The target was phosphohistidine phosphatase from Actinomycetes.

Target sequence: MKTLVLLRHAKAETENELGDHLRALSAKGRTQAARLGELIRAETEVDTVLVSSALRTKETYRLLSAEEAEWPSGTSMDALYEAGPRELMDILGELPEDKTSVMVVGHEPTMSSLAHLLHDAKDEIAQQIRLGVPTATACVIDVPVAWSELERNSCHVRAVIRPED

Starting minibinder sequence: MEFRIKRSDVPEDVLENGGDGPYTTRIDYPDYVFEKKLFDDDFPDKPRLAIYVYEKDENGEESLLDVGQFIVDDLEEFVV

Predicted structure:
Amino acid sequence: MKTLVLLRHAKAETENELGDHLRALSAKGRTQAARLGELIRAETEVDTVLVSSALRTKETYRLLSAEEAEWPSGTSMDALYEAGPRELMDILGELPEDKTSVMVVGHEPTMSSLAHLLHDAKDEIAQQIRLGVPTATACVIDVPVAWSELERNSCHVRAVIRPED
Amino acid sequence: MEFRIKRSDVPEDVLENGGDGPYTTRIDYPDYVFEKKLFDDDFPDKPRLAIYVYEKDENGEESLLDVGQFIVDDLEEFVV
Repeated sequence: MKTLVLLRHAKAETENELGDHLRALSAKGRTQAARLGELIRAETEVDTVLVSSALRTKETYRLLSAEEAEWPSGTSMDALYEAGPRELMDILGELPEDKTSVMVVGHEPTMSSLAHLLHDAKDEIAQQIRLGVPTATACVIDVPVAWSELERNSCHVRAVIRPED
Repeated sequence: MEFRIKRSDVPEDVLENGGDGPYTTRIDYPDYVFEKKLFDDDFPDKPRLAIYVYEKDENGEESLLDVGQFIVDDLEEFVV
């Protein structure tokens, strides 16, 4: 059994004069991000982290991992900045099979869309992730297949994690 | 086997904003349902239009087939 965590970055400032890539987390976003690490580790270990190259996704990971030495170094990927859900599925499909717990820190609508596509049930969780998730929301997904075998309805979202507020 | 939506697979009436309606629009077809939603928070300068495609089973229950993600500026270039 593998685990996939799909995390939408925390709340960002609405603007940056130097461009969208450099929009930083807001004060609220920094508070959200600092609380995520404990909440995610309560549900799963994480051995691999892929992070969109945007500052807001990098800051989200930096803050959630700041208190614990056991978090891996995040791999920044430009491809995650614009990836749609199928592109992200393709990226995950190329992961080494010995990586058993992977987190992606990215953007909407891709995080919720991929979680919904992979989810194998029409239940309360499907309704929670339908048409988007709030900032700083993590979908924890059980992956009973090889990364190369990811497809629609092949996984199960077992938890949707949000910091309060 | 795997459905992957392309811009060309989306009927033009799904892509229309429906005039004055909300950003979330749902349109039924005999075998499919399309839902569209505009996402402008994570990319405020280049909003994403998400197109959700559902298939219907014999009981009318809907299963998500795919979600297409389109940058609005690119969509206007193709729609106009």

All structures and binding effects described here were computed, and none was measured.

The first mutant combined Phe39Gly and Leu64Val. In the starting design, which served as the reference, Phe39 lay against the target's Glu108, Pro109, Leu131 and Gly132, and Leu64 against its His116 and Leu117. The mutant scored below the reference. Gly39 only grazed Pro109, while Val64 kept Leu117, lost His116 and made a backbone hydrogen bond to target Arg152. Both mutations removed nonpolar surface from the binder's strands, so either could have been responsible.

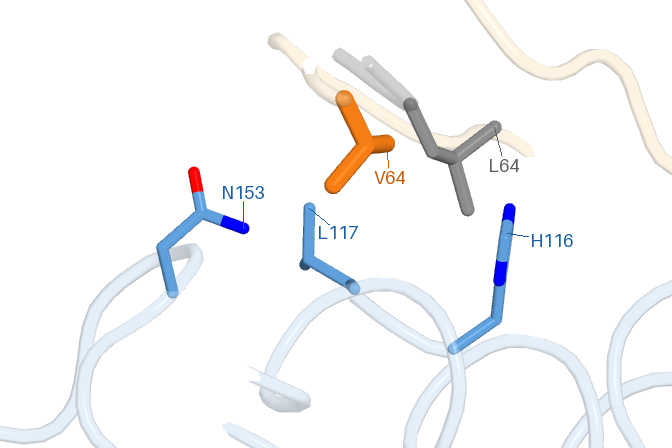
Leu64Val near target His116, Leu117 and Asn153, with the old side chain in gray, the new one in orange and target residues in blue. Each close-up shows one of several predicted models, with close polar atoms joined by dashes; a bond that most other predictions lack is treated as absent in the text.

Phe39Lys was paired with Asp41Asn, changing the same ring and a loop aspartate that formed a salt bridge with target Arg8. The predicted effect was strongly negative. Lys39 found no stable partner, and Asn41 merely brushed target Glu108 and Pro109. A flexible, charged side chain was probably a poor substitute for a ring on this largely nonpolar patch, though the lost salt bridge could also have contributed.

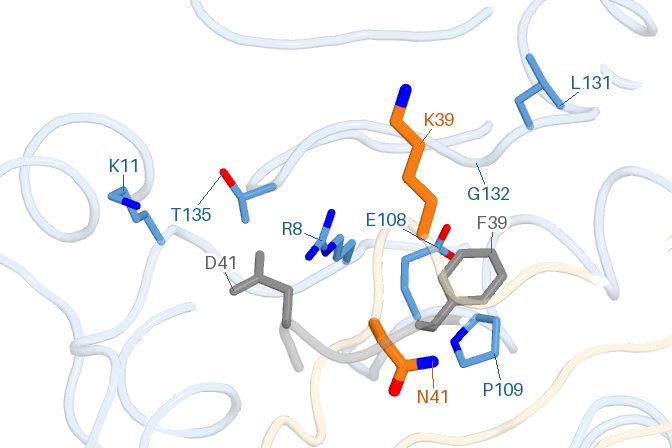
Phe39Lys and Asp41Asn, with target residues including Arg8, Glu108, Pro109 and Leu131.

Glu2Gln and Arg4Leu altered the binder's N-terminus. Glu2 had no lasting target contact, whereas Arg4 bridged to target Asp90 and lay against the like-charged Arg86. This mutant scored about level with the reference and was not kept. Leu4 still rested on Arg86, which Gln2 just reached. Losing an attraction and a repulsion together may have left little net change.

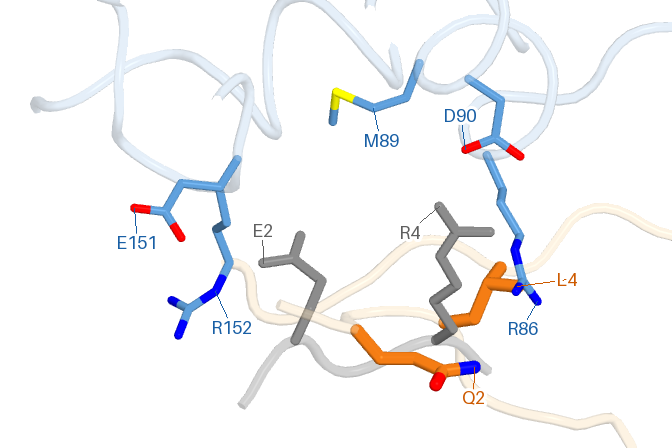
Arg4Leu and Glu2Gln, with target residues including Arg86, Met89 and Asp90.

Gln69Lys replaced a residue on the binder's fifth strand that touched target Gly84 and Pro109 and hydrogen-bonded to Thr110. The predicted effect was neutral, and Gln69 stayed. The lysine preserved the packing and bonded to the backbone of target Glu82 instead, suggesting that the particular bond to Thr110 was replaceable.

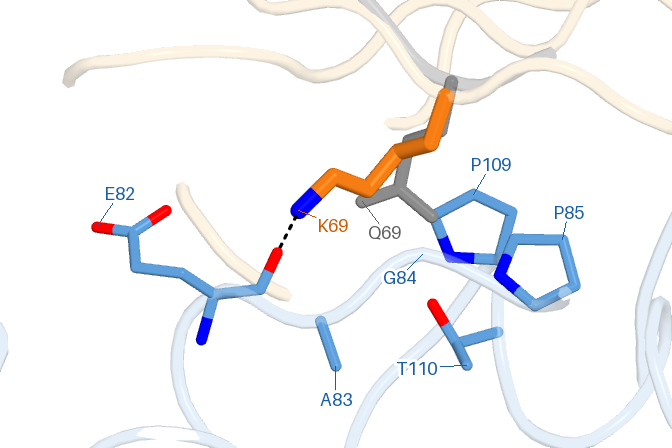
Gln69Lys, with target residues including Glu82, Gly84, Pro109 and Thr110.

Arg48Tyr and Val67His were tested together. Arg48 had leaned on target Pro109, and Val67 on the target's helical Ser113 and Leu117. The pair scored far below the reference. No reliable pose emerged, so the new contacts could not be read. A larger, more polar histidine might have fitted badly beside Leu117, but the tyrosine could equally have been the cause.

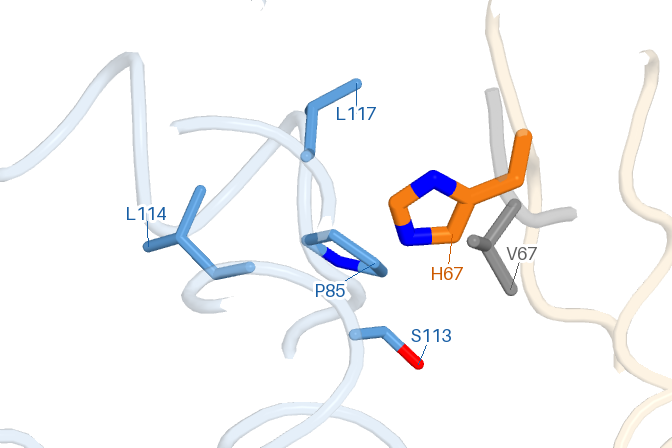
Val67His, with target Pro85, Ser113, Leu114 and Leu117.

Glu2Ala and Arg4Gln returned to the free Glu2 and to Arg4, which sat by target Arg86 and Asp90. The predicted effect was negligible, and the reference stood. Ala2 made no steady contact, and Gln4 lay on Arg86 without a salt bridge to Asp90. With leucine and glutamine both tolerated at position 4, that bridge appeared dispensable.

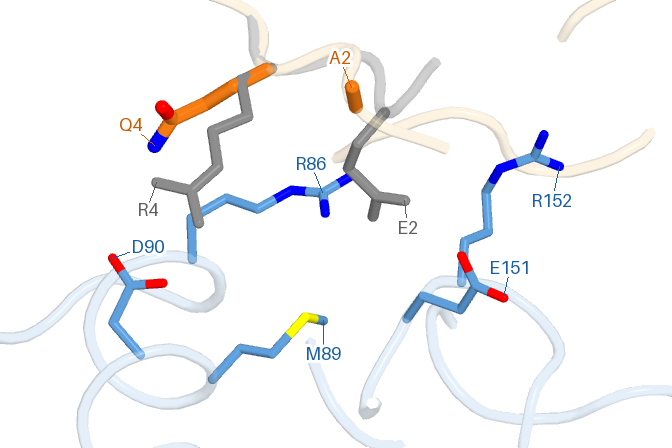
Arg4Gln and Glu2Ala, with target residues including Arg86 and Asp90.

Asp42Lys reversed a charge in a binder loop. Asp42 had formed a salt bridge with target Arg8 and hydrogen bonds with His9 and the backbone of Glu108, while its own backbone bonded to Arg23 and Arg56. The mutant scored far below the reference. Lys42 pressed against the like-charged Arg8, and of those bonds only the one to Arg23 survived. The binder's Phe39 and Phe43 also lost some packing. This pocket of arginines and histidines most likely needed a compact anion, much as it would suit a phosphate.

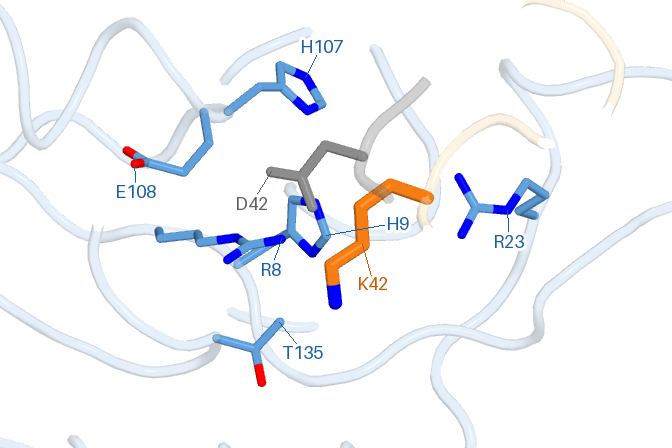
Asp42Lys, with target residues including Arg8, His9, Arg23 and Glu108.

Lys36Tyr came with Asp66Ser. Lys36 had no regular target partner, and Asp66 lay against target Arg86 in a salt bridge. The predicted effect was positive, and this mutant became the reference. Tyr36 also stayed clear of the target, and Ser66 only skimmed Leu117. Elsewhere, binder Arg4 moved from target Arg86 and Asp90 to Glu82, and binder Thr24 met target Leu131. A slightly different seating or a better-supported sheet might have helped, but neither mutation could be credited separately.

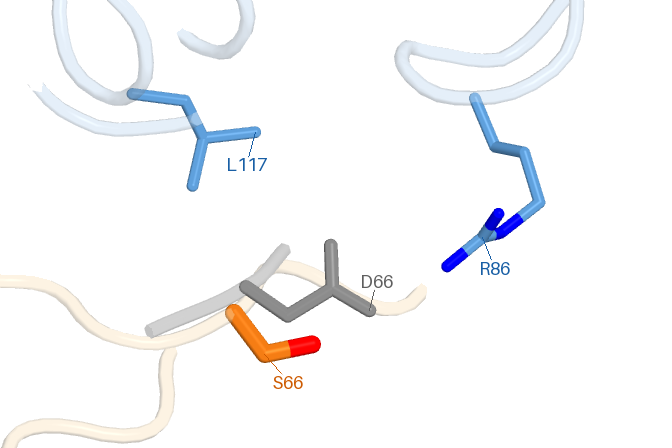
Asp66Ser, with target Arg86 and Leu117.

Thr24Tyr enlarged the loop residue that now touched target Leu131. It scored on a par with the reference and was set aside. Tyr24 held the same contact. The binder's Tyr54 and Glu62 picked up target Arg130, while its Glu61 lost a salt bridge to target Lys122, so the changes may have balanced out.

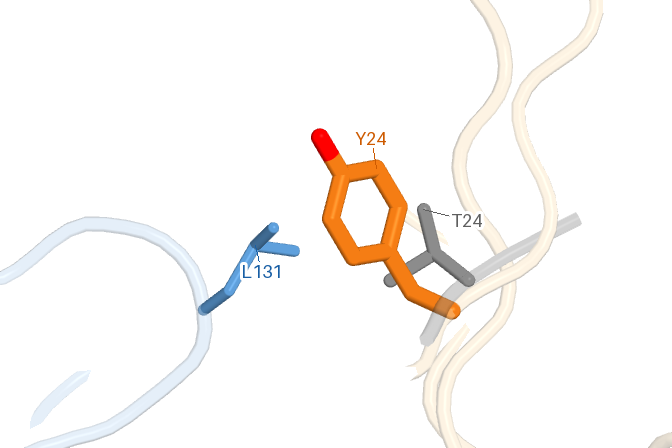
Thr24Tyr, with target Leu131.

Lys6Ser changed a residue on the first strand that had no steady contact with the target. The mutant scored above the reference and replaced it. Ser6 was likewise out of contact. Binder Val67 gained target Pro85, Gln69 shifted from that proline to Gly84, and the binder's N-terminus let go of target Glu82. The benefit was presumably indirect, and the contacts did not explain it.

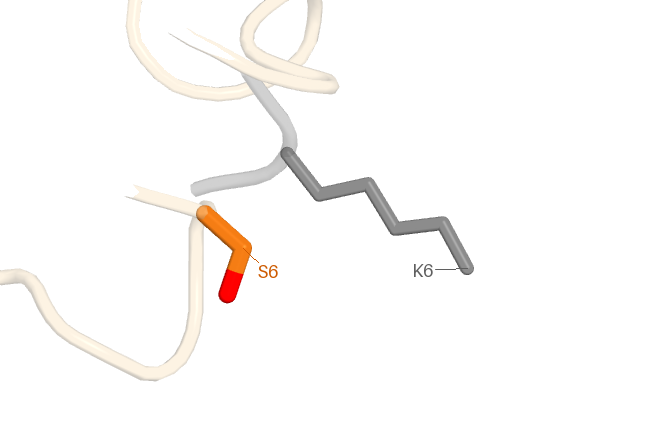
Lys6Ser, with the old binder laid onto the new pose and no target residue near enough to be drawn.

Glu61Pro and Leu64Ala both fell on the fifth strand, where Glu61 paired with target Lys122 and Leu64 covered target His116 and Leu117. Their predicted effect was negative. Pro61 hardly reached Lys122, and Ala64 kept both neighbors with a much smaller side chain. Thinner packing, the missing salt bridge or proline's constraint on the backbone could each have accounted for the drop.

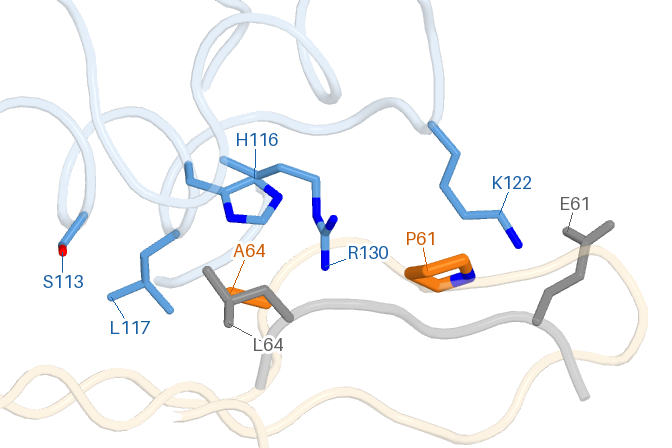
Leu64Ala and Glu61Pro, with target residues including His116, Leu117 and Lys122.

Glu62Asp and Ser66Pro changed two residues of that strand that made only glancing contact, with target Lys122 and Leu117 respectively. The mutant scored far below the reference. Its placement on the target was too uncertain to assign contacts. Proline lacks the amide hydrogen used in strand pairing, so Pro66 may have distorted the sheet, although it was not tested apart from Asp62.

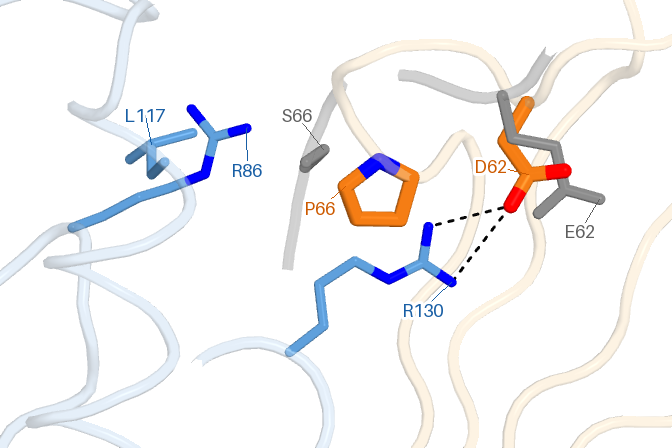
Glu62Asp and Ser66Pro, with target Arg86, Leu117 and Arg130.

Phe39Val was tried alone, at a ring that in this reference spanned target Pro109, Leu131 and Gly132. The predicted effect was negative. Val39 touched Glu108 and Pro109 but no longer reached Leu131 or Gly132. Being hydrophobic was apparently not enough here, as the side chain also had to stretch across the patch.

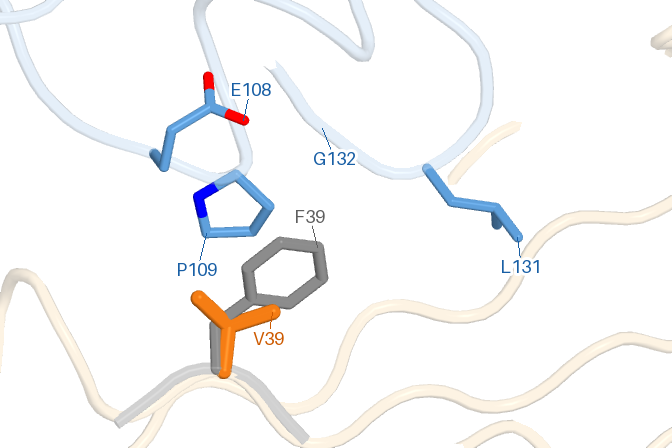
Phe39Val, with target Glu108, Pro109, Leu131 and Gly132.

Thr24Val was combined with Ala50Asn. Thr24 had rested on target Leu131, and Ala50 on target Pro109. The mutant scored neither clearly above nor below the reference and was not carried forward. Both contacts persisted, and Asn50 added a hydrogen bond to target Ser113. The binder's Glu35 and Lys37 lost contacts with Leu131, which may have offset any gain.

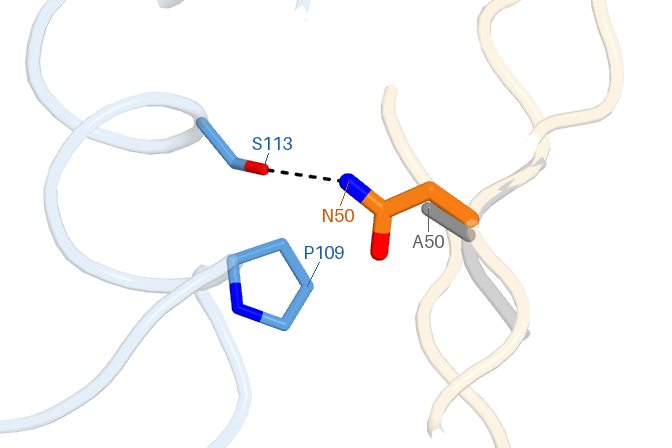
Ala50Asn, with target Pro109 and Ser113.

Phe39Tyr added a hydroxyl to the ring lying over target Pro109, Leu131 and Gly132. The predicted effect was close to nil, so phenylalanine remained. Tyr39 still covered Pro109 and Leu131 and hydrogen-bonded to the latter's backbone. Set beside the glycine, lysine and valine mutants, this suggested that the large ring was what mattered, with no net reward for the extra bond.

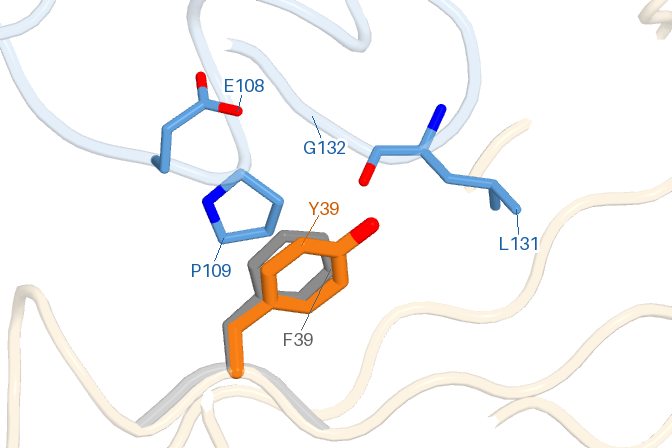
Phe39Tyr, with target Glu108, Pro109, Leu131 and Gly132.

Phe43Tyr and Arg48Glu were introduced together. Phe43 had nestled against target Tyr81 and His107, and Arg48 against target Pro109. The predicted effect was negative by a wide margin. Tyr43 retained its packing and bonded to the backbone of Tyr81, whereas Glu48 made only faint contact with Glu108 and Pro109. A carboxylate near the target's Glu82 and Glu108 was a plausible liability. Both mutants lacking Arg48 had fared badly, but each carried a second mutation.

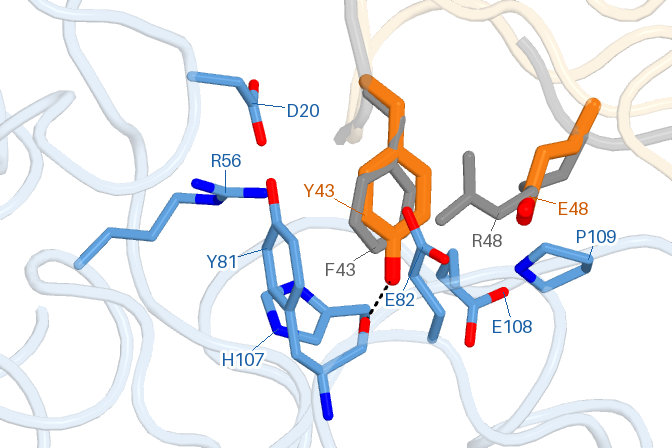
Phe43Tyr and Arg48Glu, with target residues including Tyr81, Glu82, His107, Glu108 and Pro109.

Asp41Leu was paired with Gln69Ser. Asp41 had bridged to target Arg8, and Gln69 had touched target Gly84 and Pro109 and bonded to Thr110. This mutant scored above the reference and took its place. Leu41 lay just within reach of target Arg8 and Arg23, Ser69 kept only Pro109, and binder Phe39 regained target Glu108. Shedding polar groups that were costly to strip of water may have helped, though the share of each mutation was unknown. Since the Asp41 salt bridge proved expendable here, Lys39 became the likelier cause of the earlier drop with Phe39Lys and Asp41Asn.

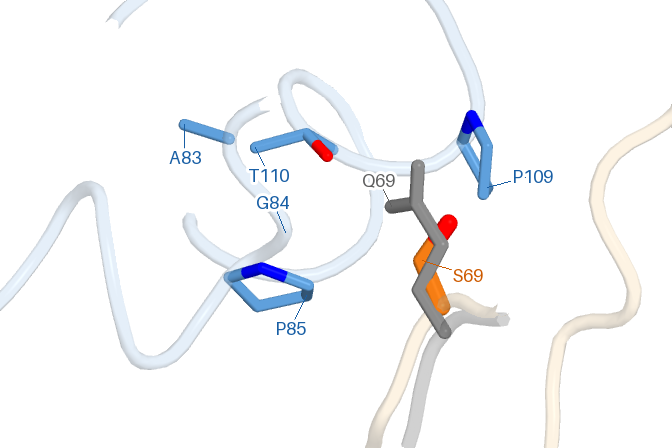
Gln69Ser, with target residues including Gly84, Pro109 and Thr110.

Leu64Trp enlarged a residue that sat on target His116 and Leu117 and made a backbone hydrogen bond to target Arg152. The mutant scored far below the reference. Trp64 kept those contacts and extended to target Ser113, but the neighboring binder Leu65 came off Arg152. The indole was perhaps too bulky to let the strand settle against the helix, despite touching more of it.

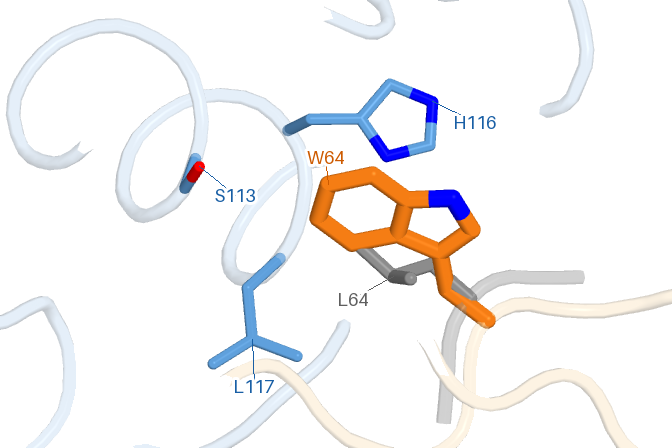
Leu64Trp, with target Ser113, His116 and Leu117.

The best design overall carried Lys6Ser, Lys36Tyr, Asp41Leu, Asp66Ser and Gln69Ser. It scored far above the starting design, and its interface was predicted with confidence.

Final sequence: MEFRISRSDVPEDVLENGGDGPYTTRIDYPDYVFEYKLFDLDFPDKPRLAIYVYEKDENGEESLLSVGSFIVDDLEEFVV

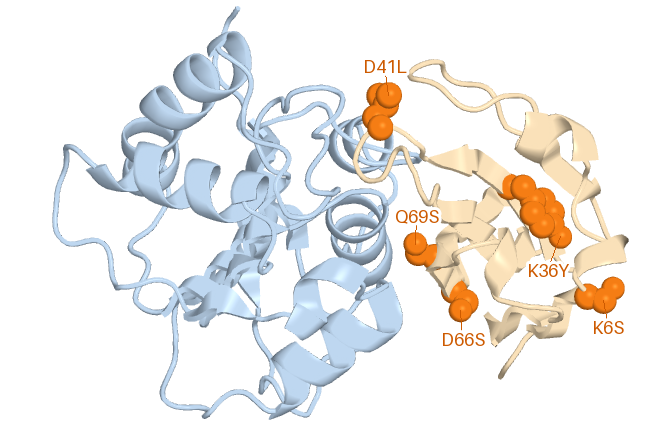
The whole final complex, with the target in pale blue, the binder in pale orange and the side chains that differ from the start as orange spheres.

Against this target, the predictions favored a binder with a short acidic residue at position 42, set in the target's pocket of Arg8, His9, Arg23 and Arg56, and an aromatic ring at 39, phenylalanine or tyrosine, spanning target Pro109 and Leu131. They favored a medium aliphatic side chain at 64 against target His116 and Leu117, where tryptophan was strongly disfavored and the smaller residues, tested only in pairs, also scored lower. On evidence from paired mutations alone, they supported keeping Phe43 by target Tyr81 and His107, Arg48 on target Pro109, and Val67 on target Ser113 and Leu117.

Binder positions 2, 4, 24 and 69 were more forgiving, and the salt bridges from Asp41 and Asp66 could be given up in designs that scored higher. The predictions argued against a positive charge at 42, a small or charged residue at 39 and, less certainly, an acid at 48 or proline in the fifth strand. Added hydrogen bonds and wider contact did not in themselves improve predicted binding.